Interviewer: The target is a bacterial peptide-methionine (S)-S-oxide reductase: MSGAYENRKNIYQKIGFGGGCHWCTEAVFQSLKGVYKVEQGYISSIHENDYFSEAVLVYFDPKIIPLKDLIEIHLHTHNSTSNHSFRKKYRSAIYYFEQIEKQNIEIYLKELQKNLDASIITIVLEFNKFQASRDELLNYYQKNPNAPFCKKYIHPKLVFLKEKYTN

The starting design is an 81-residue minibinder: MSLKLKNLSKEELKKELKEGLKEDLEEVKEDLKKAGISKEEINELLPPEMIEMILSHPFLVESEEGEVYEFKPGKVKKLYQ

A model of the two together, with the target as the first chain:
């Protein structure tokens, strides 16, 4: 019996986020419905930002979770209004892959600024290169949920998101 | 929870959080060492500046009784239990 042919289009989008330590960022995005993959590592951009900084790549279904929601979550789960001295290692950034994404992200940031008391310092950057973390560093929260670091500094972020974005 | 939230001044609270975070990061360093990551790479991943970066972001602390507090520089707010 030649059977059913399944012709499914999996329409996924990819976006990069930096701004906190990549373990915290990894755990946050891995917790979200509509995100099917998170790659932990380092992202570089171009020109004055052509050096690597801690980041994640997020693969998501925009029909389940829109890009604007991912951006809002990122702004609230890292220090998106402080230009502290460690910003080379923890560059606060959103990395786009297509030029149209840049314009959309800039619009979303202006809209989201209205919900924050201080100015957003997160910058919108062109993706250049990704360098994955070593396997031993991946999924630290999932592997060690009871470690003191995870319980004290990561888990409460996830509880906050659950209260705000789930029912 | 390693922290008492009652009757602490802003400076005392920051000191307690900083010391607690140092201890917690030492456990992370041991986990990484057991996983075969070199001391040099561990120091790059978990530099002393990371403590100040973590403490500069509003973060949440959960007590053993399930109470959740939001710490902002200079402020503490109970969110829920």
């Amino acid at each position: 019996m030649s059977g059913a042919y399944e012709n499914r289009k999996n329409i996924y989008q990819k976006i990069g986020f930096g701004g906190g330590c990549h373990w915290c960022t990894e755990a946050v995005f891995q917790s979200l419905k509509g995100v099917y993959k998170v790659e932990q590592g380092y992202i570089s951009s171009i020109h004055e930002n052509d050096y690597f900084s801690e980041a994640v790549l997020v693969y998501f279904d925009p029909k389940i979770i829109p890009l604007k929601d991912l951006i809002e979550i990122h702004l609230h789960t890292h220090n998106s209004t402080s230009n502290h001295s460690f910003r080379k290692k923890y560059r606060s950034a959103i990395y786009y892959f297509e030029q149209i994404e840049k314009q959309n992200i800039e619009i979303y940031l202006k809209e989201l600024q209205k919900n924050l008391d201080a100015s957003i310092i997160t910058i919108v950057l062109e993706f250049n290169k990704f360098q994955a973390s070593r396997d031993e560093l991946l999924n630290y929260y999932q592997k060690n949920p009871n470690a003191p670091f995870c319980k004290k500094y990561i888990h409460p972020k996830l509880v906050f998101l659950k209260e705000k974005y789930t029912n | 929870m390693s922290l008492k939230l009652k009757n602490l001044s802003k400076e005392e609270l920051k000191k307690e959080l900083k010391e607690g975070l140092k201890e917690d990061l030492e456990e992370v360093k041991e986990d990484l060492k057991k996983a075969g990551i070199s001391k040099e790479e561990i120091n790059e991943l978990l530099p002393p500046e990371m403590i100040e970066m973590i403490l500069s972001h509003p973060f949440l602390v959960e007590s053993e009784e399930g109470e959740v507090y939001e710490f902002k520089p200079g402020k503490v707010k109970k969110l829920y239990q």

Where do they meet?

Designer: The binder's first helix lies along the target's W23, L137, Y140, F149 and Y153. Its third helix covers the target's C21 and F86, and the following loop and strand reach N79, P156 and F160. All structures and binding effects here are computed estimates, untested by experiment.

Interviewer: What happens with I37D, in a loop, and E49Y, in the third helix?

Designer: The pair is predicted to weaken binding. I37 originally rests against the target's E136 and L137, and E49 against its F86, but the variant cannot be placed reliably. Aspartate beside a glutamate and a leucine may be a poor match, though either swap could be responsible.

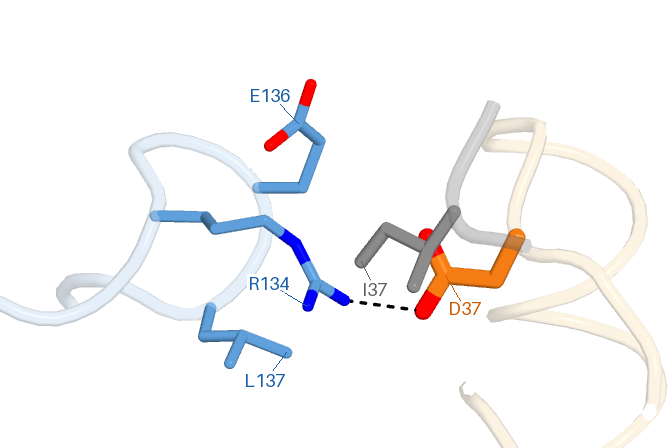
Binder swap I37D near target R134, E136 and L137, with the old side chain gray, the new one orange and target residues blue. The close-ups each come from a single predicted structure, whose polar contacts are dashed; some don't hold up in repeat predictions, and the text doesn't count them.

Interviewer: And M50F, in the third helix?

Designer: A predicted gain, making this the current lead. Methionine touches the target's C21, while phenylalanine reaches both C21 and F149. The ring probably fills this hydrophobic patch better, although binder D24 loses its hydrogen bond to target Y153.

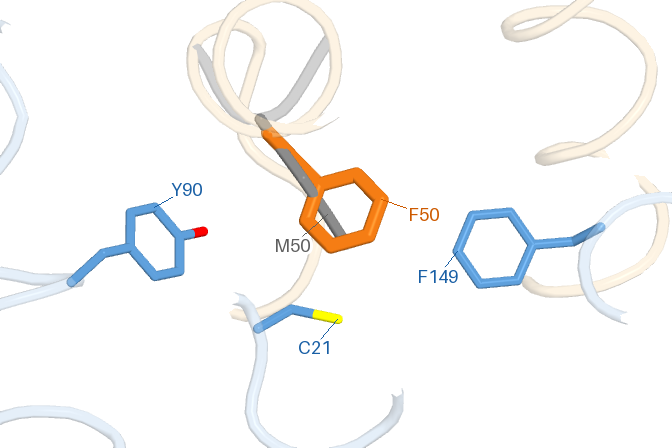
Binder swap M50F with target C21, Y90 and F149.

Interviewer: What about D24A, in the first helix?

Designer: It is predicted to diminish binding. Alanine keeps contact with the target's P148 and F149 but cannot form aspartate's salt bridge to K152, the likely cost. The third helix also loses some contacts, and D24 stays.

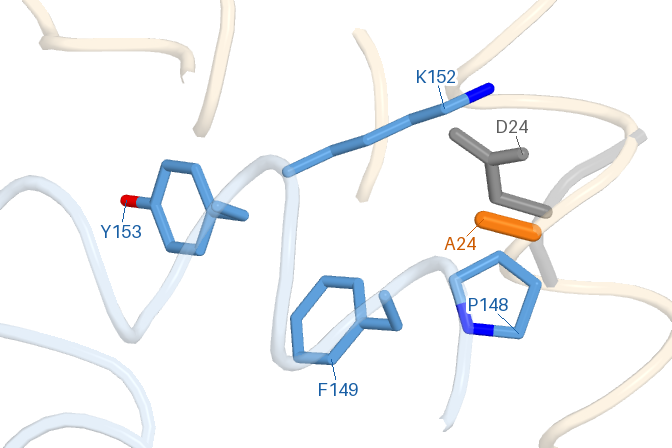
Binder swap D24A with target P148, F149, K152 and Y153.

Interviewer: How do L25I and D31G fare in that helix?

Designer: Together they are predicted to be damaging. Isoleucine still meets the target's F149, whereas glycine gives up the hydrogen bond to its Y140 and only grazes that ring. Glycine also tends to loosen helices, so it is the likelier cause, but it isn't tried alone.

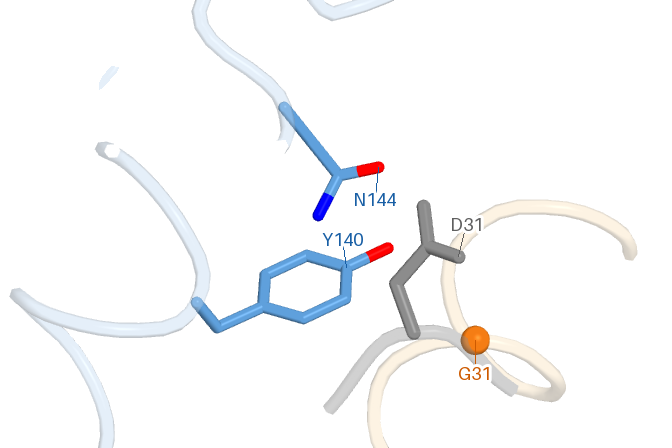
Binder swap D31G with target Y140 and N144.

Interviewer: Take L21F, in the first helix, with G36E, in the next loop.

Designer: That gives a predicted loss. Phenylalanine touches the same target residues as leucine, F149 and Y153, and glutamate loses glycine's marginal contact with R134. Binder D31 and M53 also shed contacts, but no clear cause emerges.

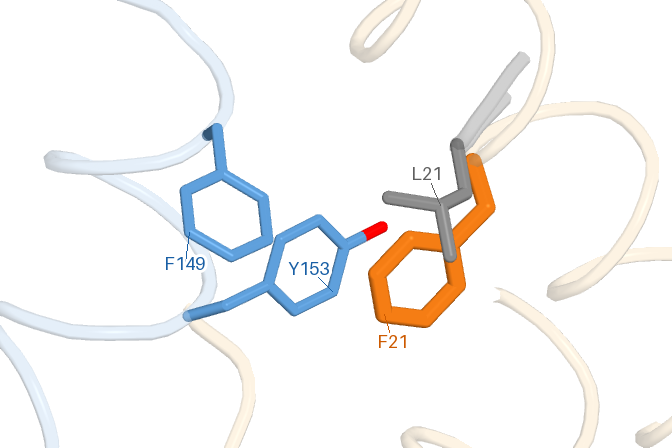
Binder swap L21F with target F149 and Y153.

Interviewer: What of G20D and L45V, in the first and second helices?

Designer: They are predicted to strengthen binding, and both enter the current lead. Valine keeps leucine's contact with the target's L137 and adds W23. Position 20 goes from brushing the target's Y153 to brushing its K152. Snugger hydrophobic packing or a favorable charge could each contribute.

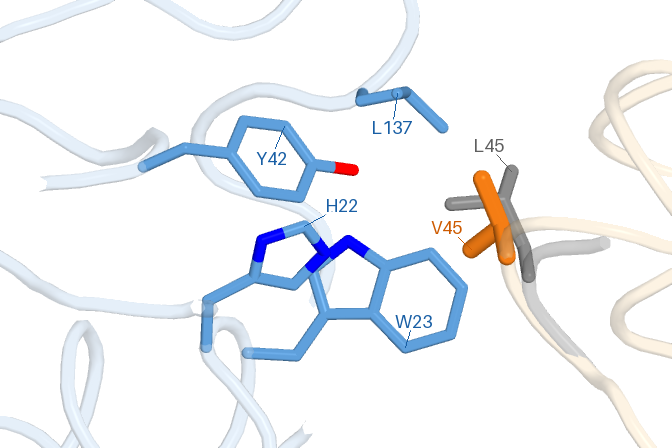
Binder swap L45V with target H22, W23, Y42 and L137.

Interviewer: And L32N with A35I, late in the first helix?

Designer: A large predicted loss, leaving no trustworthy bound arrangement. In the current lead, L32 sits against the target's W23 and L137, and A35 against its E136. Asparagine may be too polar for that patch, or isoleucine too bulky for alanine's space.

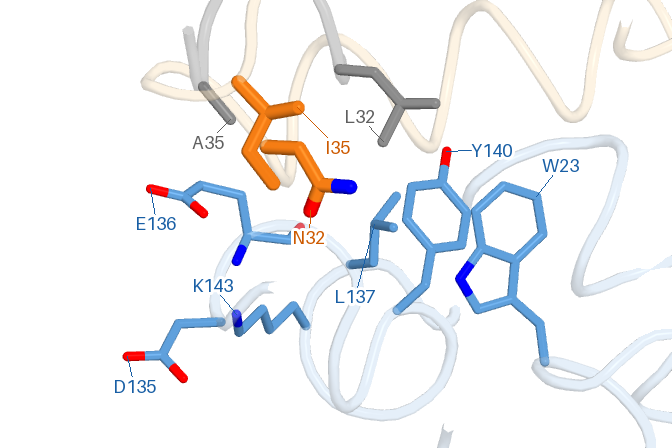
Binder swaps L32N and A35I, laid onto the earlier design's pose, with target W23, D135, E136, L137, Y140 and K143.

Interviewer: How about K14R, I54M, E62M and E64D together?

Designer: The set is predicted to be advantageous and joins the current lead. In the third helix, M54 keeps isoleucine's contacts with target F149 and Y153 and reaches C24 instead of C21. Strand position 62, previously unengaged, now meets target H155 and P156 and forms a backbone-to-backbone hydrogen bond with K152. Positions 14 and 64 make no steady contact before or after. The flexible methionines plausibly help, but neither is isolated.

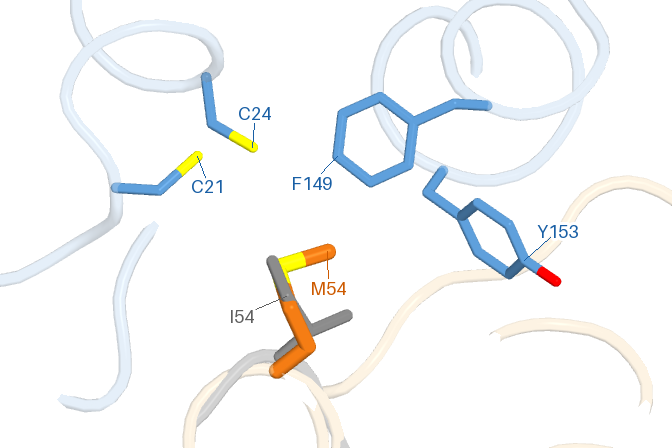
Binder swap I54M with target C21, C24, F149 and Y153.

Interviewer: What does E49L do alone?

Designer: It is predicted to weaken binding sharply. Glutamate lies against the target's F86, but leucine sits among C21, W23 and F149, with a backbone hydrogen bond to Y90. Binder F50 loses target C21, and binder E44 and P47 lose K89. The hydrophobic side chain seems to pull the helix out of register.

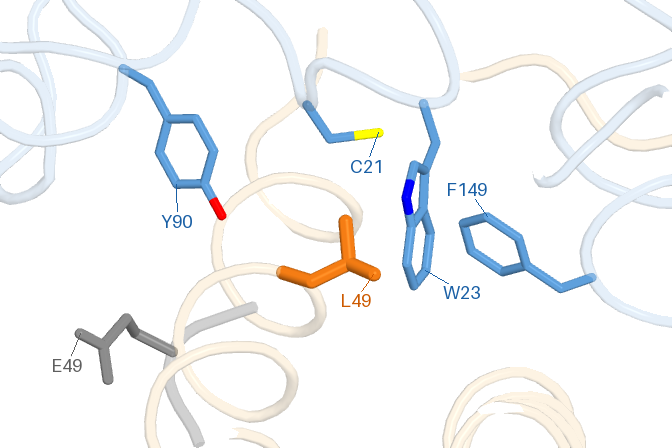
Binder swap E49L, with the old binder laid onto the new pose, and target C21, W23, Y90 and F149.

Interviewer: And L25A, in the first helix?

Designer: It is predicted to be tolerated, with little change, and the current lead keeps leucine. Alanine loses the target's F149, as do binder L21 and M54. New contacts from binder P47 to target F86 and from P58 to N79 may compensate.

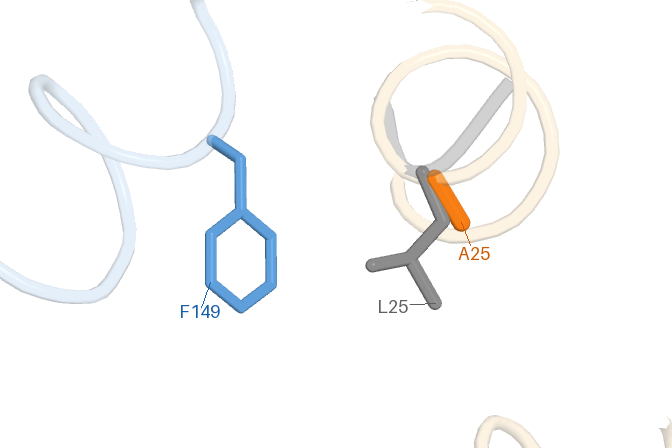
Binder swap L25A with target F149.

Interviewer: What comes of G36F, E49Q, E52F and V61F?

Designer: They are predicted to be very damaging, and the model finds no dependable placement. Beforehand, G36 skims the target's R134, E49 and E52 touch its F86, and V61 meets its Y153. Three added rings could crowd the interface, but the cause is unresolved.

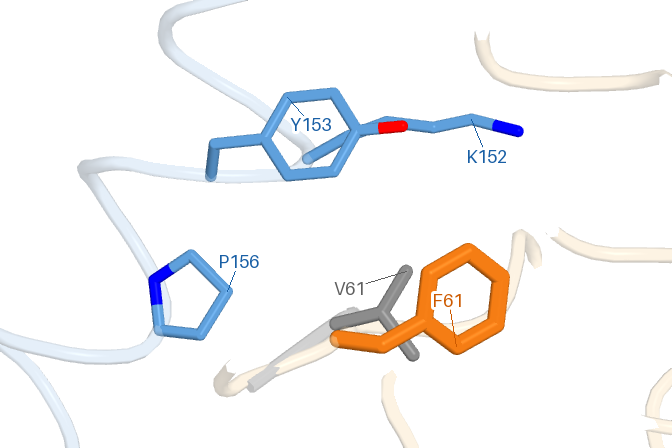
Binder swap V61F with target K152, Y153 and P156.

Interviewer: Consider S2K, near the amino terminus, and N43D, in the second helix.

Designer: These are predicted to boost binding greatly, giving a new current lead. Neither position contacts the target steadily, before or after. Elsewhere, binder D20 gains a salt bridge to target K152 and a hydrogen bond to Y153, and M53's backbone bonds to target N79. Any effect appears indirect, and the contacts don't reveal how it arises.

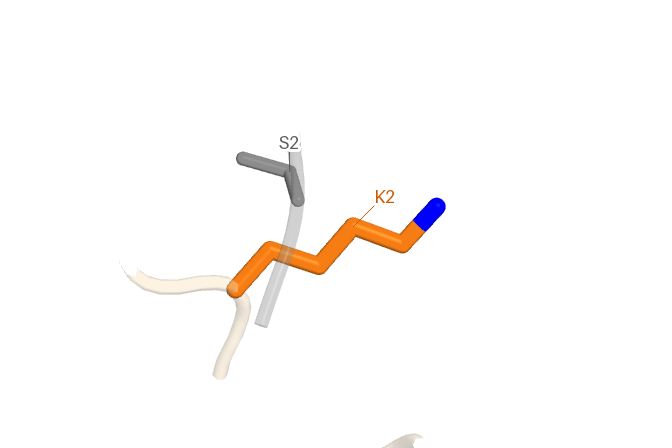
Binder swap S2K, with no target residue close enough to be drawn.

Interviewer: How about E27D, in the first helix, with M62W?

Designer: A large loss is predicted. The shorter aspartate only grazes the target's P148, where glutamate rests. Tryptophan keeps target P156 and adds V159, but loses H155 and the backbone bond to K152. Its bulk may displace the strand, though E27D could matter too.

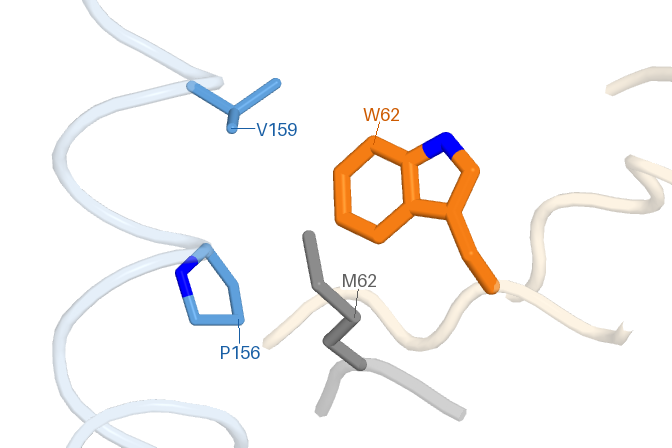
Binder swap M62W, with the old binder laid onto the new pose, and target P156 and V159.

Interviewer: And L21F, L46E, E52P and P58K?

Designer: The combination is predicted to diminish binding severely, with no credible complex. In the current lead, L21 touches target F149 and Y153, L46 touches W23, E52 touches F86 and P58 touches N79. A charge against tryptophan and a proline within the third helix are both plausible causes.

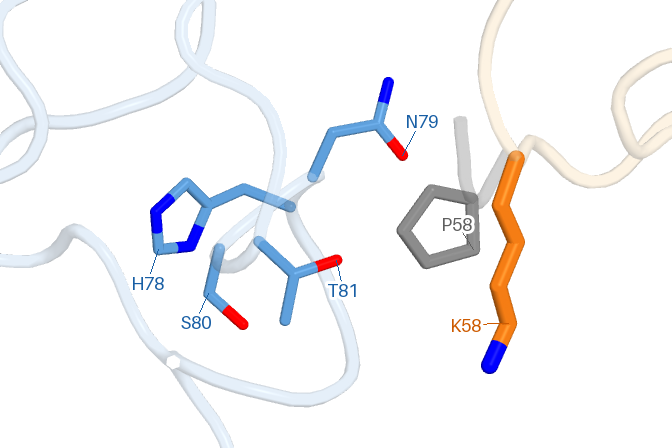
Binder swap P58K with target H78, N79, S80 and T81.

Interviewer: What about H57N and P58G, in the loop after that helix?

Designer: They are predicted to weaken binding. Histidine's backbone bonds to the target's S82, while asparagine bonds to S82 and N79 and touches H84. Glycine, however, loses most of proline's contact with N79, and binder D20 loses its bonds to target K152 and Y153. A looser loop may shift the whole binder.

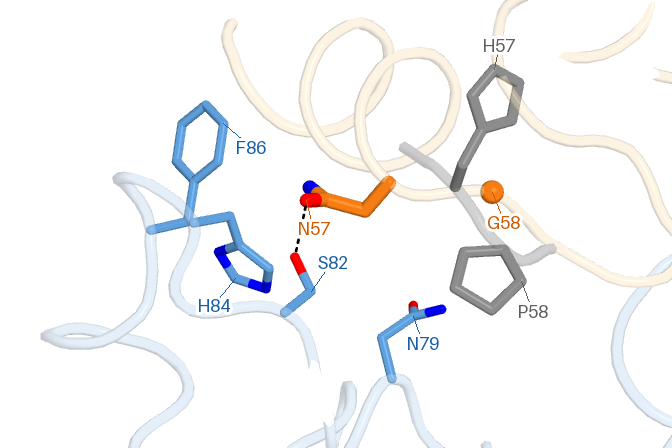
Binder swaps H57N and P58G, with the old binder laid onto the new pose, and target N79, S82, H84 and F86.

Interviewer: Which design comes out best?

Designer: The one carrying S2K, K14R, G20D, N43D, L45V, M50F, I54M, E62M and E64D, predicted to bind far more strongly than the start: MKLKLKNLSKEELRKELKEDLKEDLEEVKEDLKKAGISKEEIDEVLPPEFIEMMLSHPFLVMSDEGEVYEFKPGKVKKLYQ

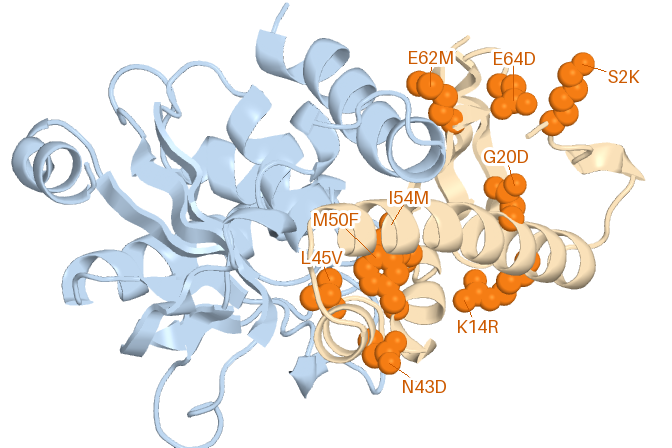
The whole final complex, with the target pale blue, the binder pale orange and side chains differing from the start as orange spheres.

Interviewer: So what does this target want?

Designer: The predictions favor a hydrophobic center: binder F50 and M54 against target C21 and F149, and V28, L32, V45 and L46 around target W23. At the rim, they favor acidic binder residues at 20 and 24 for target K152, D31 for target Y140, and M62 on a strand bonded to the target's backbone. L25 appears dispensable.

They disfavor removing the charge at binder position 24 or putting leucine at 49. Less certainly, because these swaps come in groups, they disfavor polar residues at 32, 37 or 46, bulky rings at 21, 61 or 62, glycine at 31 or 58, and proline in the third helix.